The surface covered by this nanobody is mostly helical, with small alanines and larger hydrophobic side chains set among charged ones. It belongs to a HAD-IA family hydrolase from a Chloroflexota bacterium.

Target sequence: MPSVMIKAILFDLDDTLFSLSGCEAEALRRTLGSVGLLESLPADFVQRYAAISSGYWLAKAADDDTRATRAHIIESSWRDFLARFDLDASRALELAEAFWAAFCASSALNPGAREVVENLAGQYRLGMVTNGYSDSQRGRLAAAGWSDRFDPLLISEEAGVAKPDPRIFQMALERLDLGAADVLYVGDSLSHDREGCLRAGIRFCHYCPDPAPATGAPKCYYRIRNLLDLEGLLRELA

Starting nanobody: QVQLVETGGGLVQPGGSLRLSCTASGFTSNFLGMTWYRQAPGKQRELVAVIIGEDGWTNYTDSVRGRFTISRDNTKNMVYLQMNSLKPEDTAVYYCNVGILKSWGQGTQVTVSS

This is the structural model for those sequences.
């Protein structure tokens, strides 16, 4: 048995390297602070915005509203948010504009993300496969100082296909000029990342800082609770 | 209907400067989030600089930080990008945008070559 040495690591962006809620909080604070509304909100305003926003995104995923563009979702979220806190909802569009710009410039990382990426960059090829929009994914990578850190960088909006469809992983392998056995994927989502990796034959490392339900472990399944544990895992796989 | 018109591009030698302008019309908001993007041949459009909110907070991608400055004139509904110490890597079509709408103008070409 020659071991198949890992040559490249593919990362997910949101809720793996970046804290999605942290980026949203940063953007909300920037936006609300810029118009003097921040001090009038309860401490959990981020969670309340997220609850409103998720309702619109779920409706889009269910294809229940053919008018559900990104702009509509974000503006509607702001309109509902403002109304819920008895604020001037007529400002929804301008605040949605500021919010999206701030979100695209946000860089809240999960614990250990910067250290693990910087430590591995000299040892492995680092790439990324992420579901999201070109502007938000590239903007946040740039804000973190990672404009050129990940090659390949596959973003579902740009690729025209999304996880868990194995085609987006196959595109990454083609750009790497590597086989699936040469690659480890690190991500948080069982339905998108694990499922996609299984379909593409790529070894999957589940990043899950909280306890997760027991799942059937696939042959190449690995799990870490701290991103810094990834270095130890890679040494074991060598 | 939002219309965004970019001007000020051109050919410049490395180390030179250009000032891009963006005029926005047909918009009923106060433009609290304006962004400059660029797209080099064969590459994806990338964020360059952003100006946010009434206080005019700005941020930049790493490759232009310290060389480019975004600014805004709310009385004229104009946004600017001052580009100094230009490098061949800055060669691209530059676009301004209210990113949430994903409506793009024709852009303005910047070419940096000796």
């Amino acid at each position: 048995m020659p071991s198949v040495m890992i040559k490249a690591i593919l990362f997910d962006l949101d809720d793996t390297l970046f804290s999605l809620s942290g980026c949203e909080a940063e953007a909300l604070r920037r936006t609300l602070g810029s118009v003097g509304l921040l001090e009038s909100l309860p401490a959990d305003f981020v969670q309340r915005y997220a609850a409103i926003s998720s309702g619109y995104w779920l409706a889009k995923a269910a294809d229940d509203d053919t008018r559900a563009t990104r702009a509509h979702i974000i503006e509607s979220s702001w309109r509902d948010f403002l109304a819920r806190f008895d604020l001037d909802a007529s400002r929804a569009l301008e605040l949605a504009e500021a919010f999206w710009a701030a979100f695209c410039a946000s860089s809240a990382l999960n614990p250990g993300a910067r250290e693990v990426v910087e430590n591995l960059a000299g040892q492995y090829r680092l790439g990324m496969v992420t579901n999201g929009y070109s502007d938000s994914q590239r903007g946040r990578l740039a804000a973190a100082g990672w404009s050129d850190r990940f090659d390949p960088l596959l973003i579902s909006e740009e690729a025209g296909v999304a996880k868990p469809d194995p085609r987006i992983f196959q595109m990454a392998l083609e750009r790497l000029d590597l086989g699936a056995a040469d690659v480890l994927y690190v991500g948080d989502s069982l339905s998108h990342d694990r499922e996609g990796c299984l379909r593409a034959g790529i070894r999957f490392c589940h990043y899950c800082p909280d306890p997760a339900p027991a799942t059937g472990a696939p042959k190449c399944y690995y799990r870490i609770r701290n991103l810094l544990d990834l270095e130890g895992l890679l040494r074991e796989l060598a | 209907q939002v219309q965004l018109v970019e001007t000020g591009g051109g050919l410049v030698q490395p180390g030179g400067s250009l000032r891009l302008s963006c005029t926005a019309s047909g918009f009923t908001s106060n433009f609290l989030g304006m962004t400059w993007y660029r797209q080099a041949p064969g590459k994806q459009r990338e964020l360059v600089a952003v100006i946010i909110g009434e206080d005019g907070w700005t941020n930049y991608t790493d490759s232009v930080r310290g060389r480019f400055t975004i600014s805004r004139d709310n009385t004229k509904n104009m946004v600017y990008l001052q580009m100094n110490s230009l490098k061949p890597e800055d060669t691209a079509v530059y676009y301004c945008n209210v990113g949430i709408l994903k409506s793009w103008g024709q852009g303005t070409q910047v070419t940096v070559s000796s």

Nothing here is measured in the laboratory: all structures and effects on binding are computed. Numbering is sequential along each chain and follows no antibody scheme. Each design is built from, and compared with, the best so far, called the reference.

## Design 1

Problem: What does S29→H + I100→L, in the binder's CDR1 and CDR3 loops, do to the starting nanobody?

Solution: The pair is predicted to boost binding and becomes the reference. H29 keeps serine's hydrogen bond to target E97 and its contact with E94, while also packing against L93 and E97. L100 retains target A71, I74, A96 and W100 but leaves E97. Histidine's broader surface may help, though neither change is tested alone.

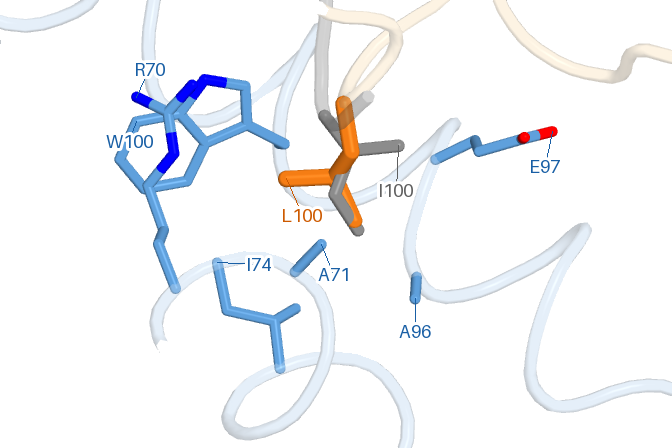
I100→L is shown with the old side chain in gray, the new in orange, and target residues including A71, I74, A96 and W100 in blue. Throughout, dashed lines are the polar contacts of just the one model drawn; the discussion ignores those that don't recur across predictions.

## Design 2

Problem: How does CDR3 respond to G99→T + L100→V?

Solution: The design underperforms badly in silico, and no reliable binding pose emerges. In the reference, G99 grazes target E97, W100, A101 and D135, while L100 rests on a hydrophobic patch. Threonine may crowd the first site, or the shorter valine may fall short of the second.

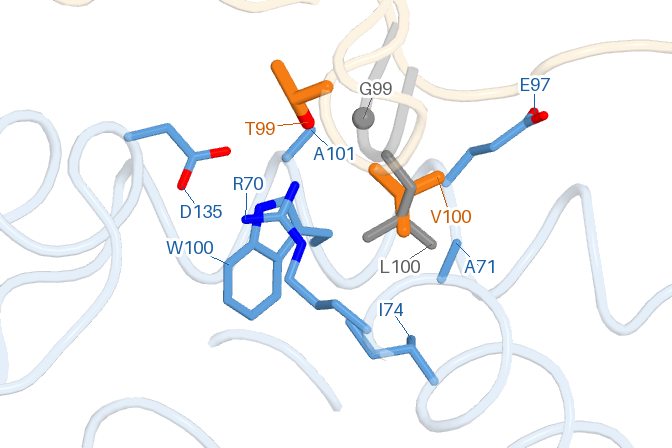
G99→T + L100→V appears beside target A71, I74, E97, W100 and A101.

## Design 3

Problem: What about G99→K alone?

Solution: Lysine is predicted to diminish binding sharply, and the nanobody cannot be placed with confidence. Although target E97 and D135 offer negative charges near the original glycine, a long side chain probably fits poorly there. The loop may also need glycine's backbone freedom.

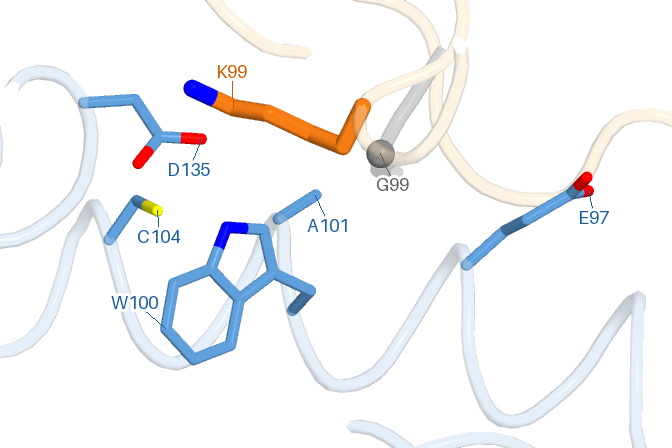
G99→K is drawn with target E97, W100, A101, C104 and D135.

## Design 4

Problem: What follows from L32→I + G53→T, which puts beta-branched side chains into CDR1 and CDR2?

Solution: This design greatly underperforms the reference in silico. L32 originally lies against target V35, E94 and L95, and G53 brushes target S34. Leucine's particular shape may matter, but with paired changes and no trustworthy pose, the cause stays open.

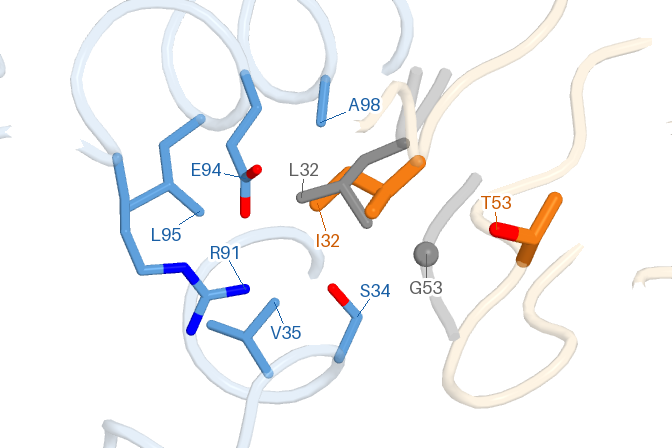
L32→I + G53→T is seen near target S34, V35, E94 and L95.

## Design 5

Problem: Suppose CDR1 receives G33→R. What would you expect?

Solution: It is predicted to diminish binding severely, leaving the pose uncertain. Binder G33 just reaches A98 on a target helix, so there is probably too little room for anything as large as arginine.

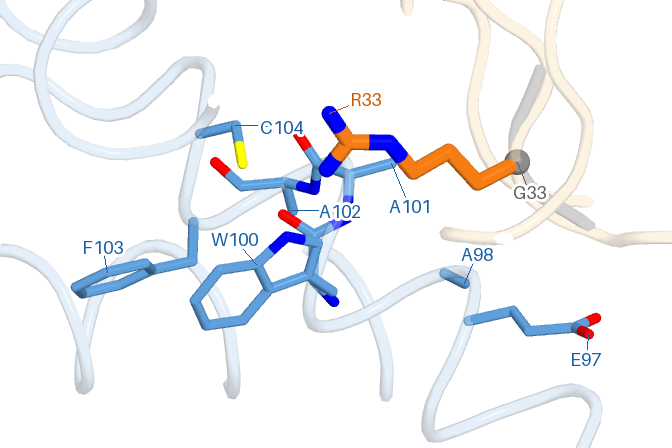
G33→R is laid onto the earlier design's pose, with target E97, A98, A101 and A102.

## Design 6

Problem: How does the binder fare with positive charges in CDR1 and CDR3, through L32→K + L100→K?

Solution: It underperforms by a wide margin in silico and has no dependable pose. Both leucines meet largely nonpolar target surface, including V35 and L95 for L32, and I74 and W100 for L100. Burying a charge at either site is likely to be costly, because lysine must shed the water around it.

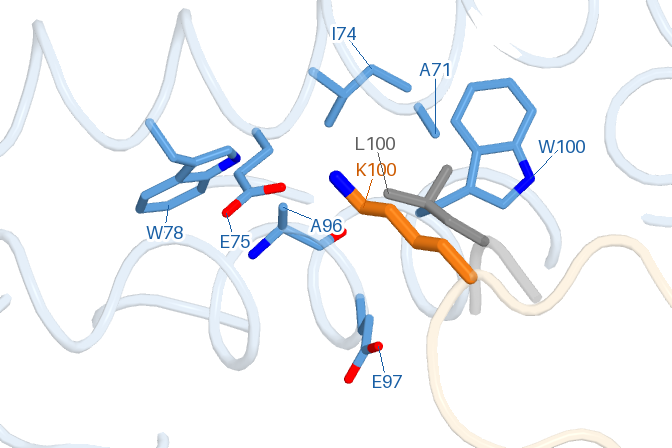
L100→K is overlaid on the earlier design's pose, among target A71, I74, A96 and W100.

## Design 7

Problem: What happens when L100→Y + K102→E adds a ring and reverses a charge in CDR3?

Solution: Predicted binding is essentially unchanged, so the reference stays. Y100 keeps leucine's partners and adds target R70 and E97. Binder K102 has no consistent partner, and E102 only skims target R70. The patch appears to accept an aromatic ring, but extra contacts need not bring a gain.

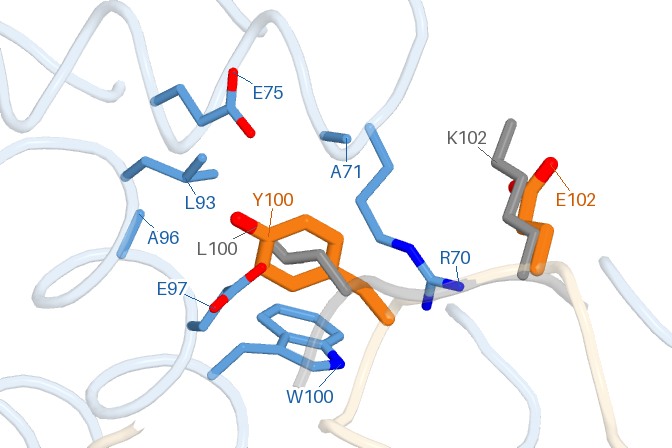
L100→Y + K102→E is pictured with target R70, A71, A96, E97 and W100.

## Design 8

Problem: Where does I52→L + G53→I, both in CDR2, leave the design?

Solution: It performs about level with the reference in silico and is not kept. L52 holds on to target R30 while trading A101 and A102 for S34 and A98. I53 finds no lasting partner. Binder E54 and D55 lose salt bridges to target R91 and R30, while binder L47, V50 and N59 gain contacts, so the effects may cancel.

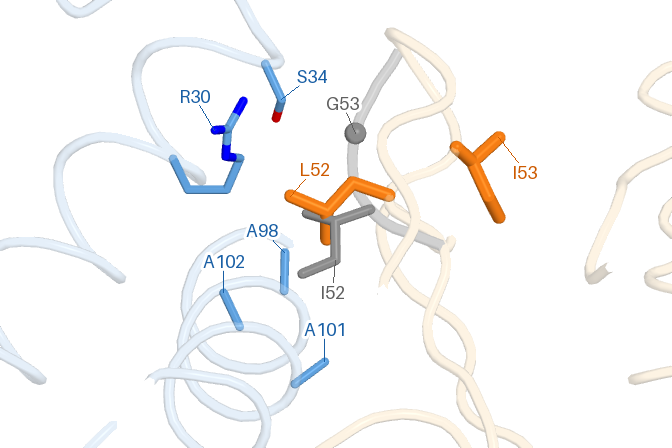
I52→L + G53→I is shown against target R30, S34, A98, A101 and A102.

## Design 9

Problem: Back in CDR1, what is the effect of F31→I + G33→A?

Solution: The combination is predicted to boost binding strongly, and it becomes the reference. A33 packs against target A98, which glycine hardly reaches. I31 has no stable contact, where F31 grazes target E97. Binder L32 also shifts from target E94 to A98, and binder N59 gains a hydrogen bond to the backbone of target A105. A methyl group plausibly fills a gap too small for arginine, although F31→I may contribute by reshaping the loop.

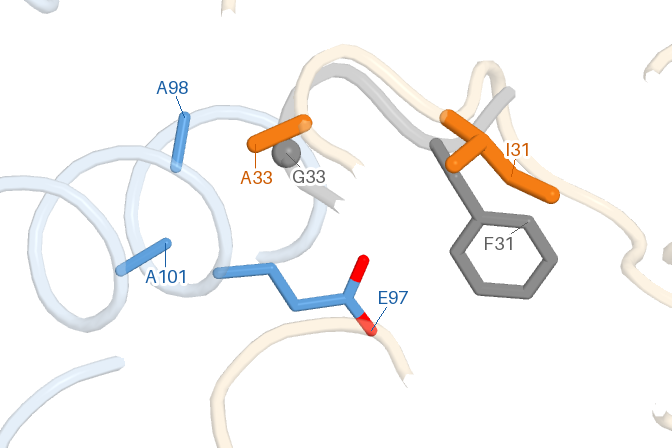
F31→I + G33→A appears with target E97, A98 and A101.

## Design 10

Problem: How does V50→P + L100→Q, spanning CDR2 and CDR3, compare?

Solution: It underperforms the reference in silico. P50 rests on target A105, which valine touches only lightly. Q100 forms a hydrogen bond to target R70 but gives up I74 and A96. That bond may not repay the lost hydrophobic packing, and proline may also strain the binder's strand.

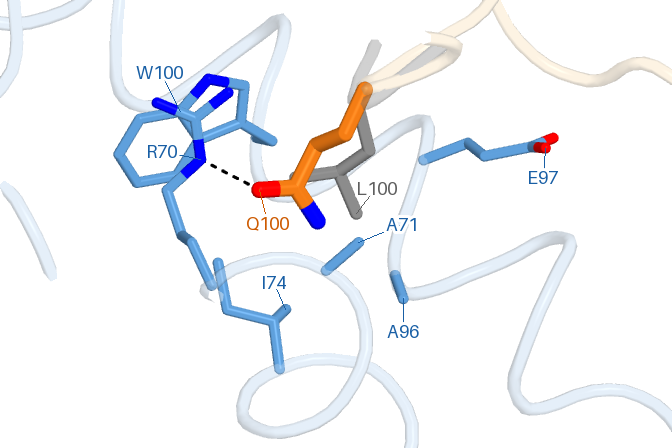
L100→Q is drawn beside target R70, A71, I74, A96 and W100.

## Design 11

Problem: What do you predict for N30→I + W57→L, in CDR1 and CDR2?

Solution: Together they are predicted to diminish binding greatly. I30 meets target E94 just as asparagine does, while L57 lies on target S34 in place of tryptophan's partner, target R30. Losing an aromatic face against arginine could matter, but these modest shifts do not fully explain so large a drop.

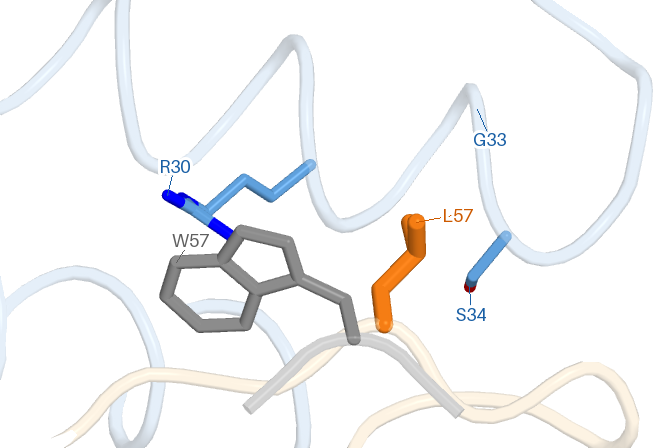
W57→L is seen with target R30, G33 and S34.

## Design 12

Problem: What does G99→H do in CDR3?

Solution: Histidine underperforms glycine in silico. It packs against target W100, A101 and C104, whereas G99 merely brushes E97 and W100. The added contacts do not account for the decline, which may reflect crowding or backbone strain.

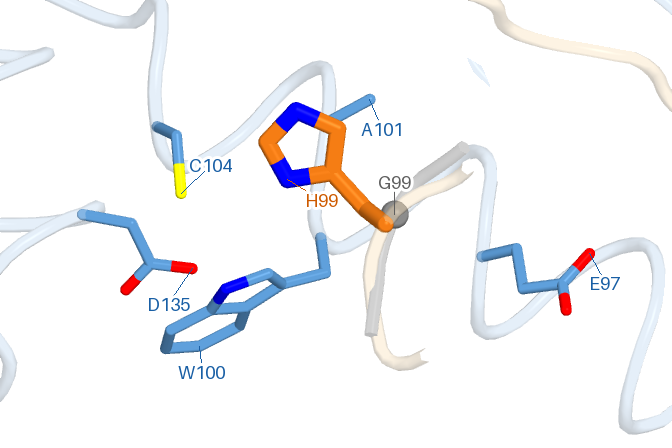
G99→H is pictured near target E97, W100, A101 and C104.

## Design 13

Problem: I52→V removes a single carbon from CDR2. What is the result?

Solution: The change is predicted to boost binding and is carried into the reference. I52 presses on target R30 and A102, while V52 sits only lightly against them. Meanwhile binder V50 settles onto target A101 and A105, and binder W57 onto A102. The smaller residue seems to let its neighbors approach the helix.

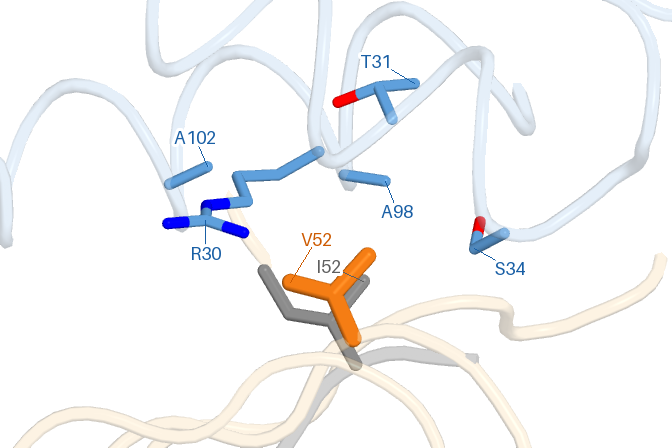
I52→V is shown among target R30, T31, S34, A98 and A102.

## Design 14

Problem: How does L32→K + G53→Y, in CDR1 and CDR2, turn out?

Solution: In silico, it underperforms the reference heavily. K32 keeps target V35, swaps A98 for E94, and brings its positive charge near target R91. Y53, like glycine, scarcely touches target S34. Repulsion and poorer nonpolar packing are plausible causes, though tyrosine's share cannot be separated.

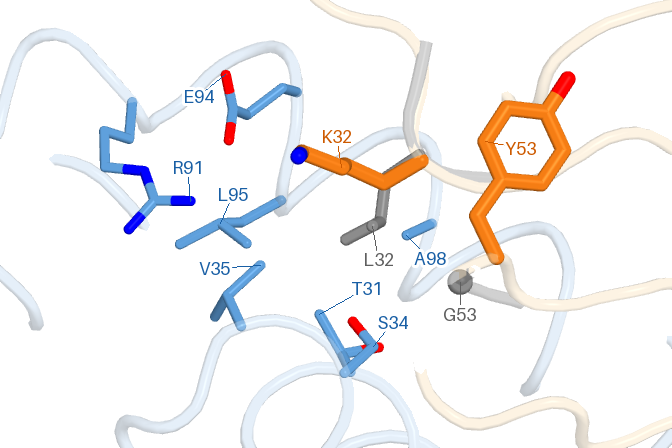
L32→K + G53→Y appears beside target S34, V35, R91, E94 and A98.

## Design 15

Problem: What comes of enlarging residues in CDR2 and CDR3 with V50→F + G99→V?

Solution: The pair is predicted to diminish binding steeply. F50 has the same target partners as valine, A101 and A105, and V99 now leans on target W100 and A101. However, binder L47 loses target A105 and G139, and binder N59 loses its hydrogen bond to A105. Added bulk at either position may wedge the surfaces apart.

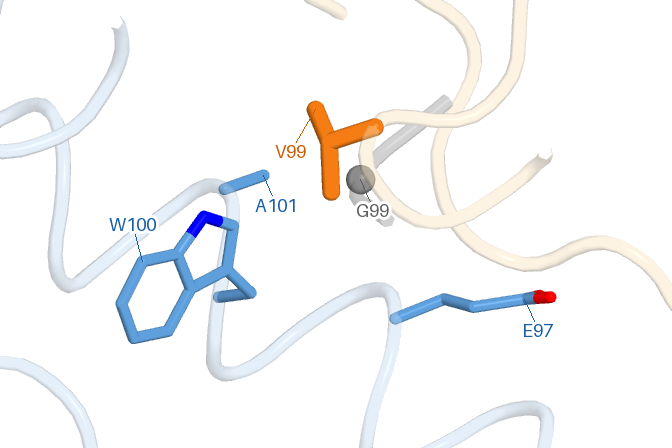
G99→V is drawn with target E97, W100 and A101.

## What this target wants

The best overall is design 13, which carries S29→H + F31→I + G33→A + I52→V + I100→L. It far outperforms the starting nanobody in silico, and its interface is modelled with confidence.

Final sequence: QVQLVETGGGLVQPGGSLRLSCTASGFTHNILAMTWYRQAPGKQRELVAVIVGEDGWTNYTDSVRGRFTISRDNTKNMVYLQMNSLKPEDTAVYYCNVGLLKSWGQGTQVTVSS

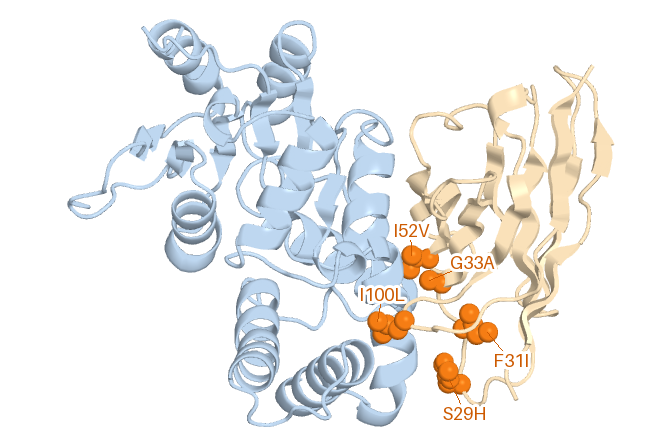
The whole final complex is shown with the target in pale blue, the binder in pale orange, and side chains that differ from the start as orange spheres.

The predictions favor a close fit along the target's alanine-rich helix from L93 to A105. Binder residues facing it do best when small: glycine at 99, valine at 52 and, judging from paired changes, alanine at 33 and valine at 50.

Around these, they favor larger, uncharged side chains. Binder L32 covers target V35 and A98, and binder W57 lies on target R30, A102 and A105. Binder L100 occupies the patch formed by target A71, I74, A96 and W100, where tyrosine also seems tolerated. Polar groups complete the interface: binder H29 hydrogen-bonds to target E97, while binder N59, T61, D62 and R65 bond to the target backbone at A105, A142 and A143. The framework adds packing too, with Q44 on target R138 and L47 on target A105 and G139.

The predictions argue most directly against arginine at binder position 33 and lysine or histidine at 99. With the caution owed to paired changes, they also discourage lysine at 32, lysine or glutamine at 100, a bulky ring at 50 and the loss of W57. On this surface they favor side chains sized to the available space, even when a larger one would touch more of the target.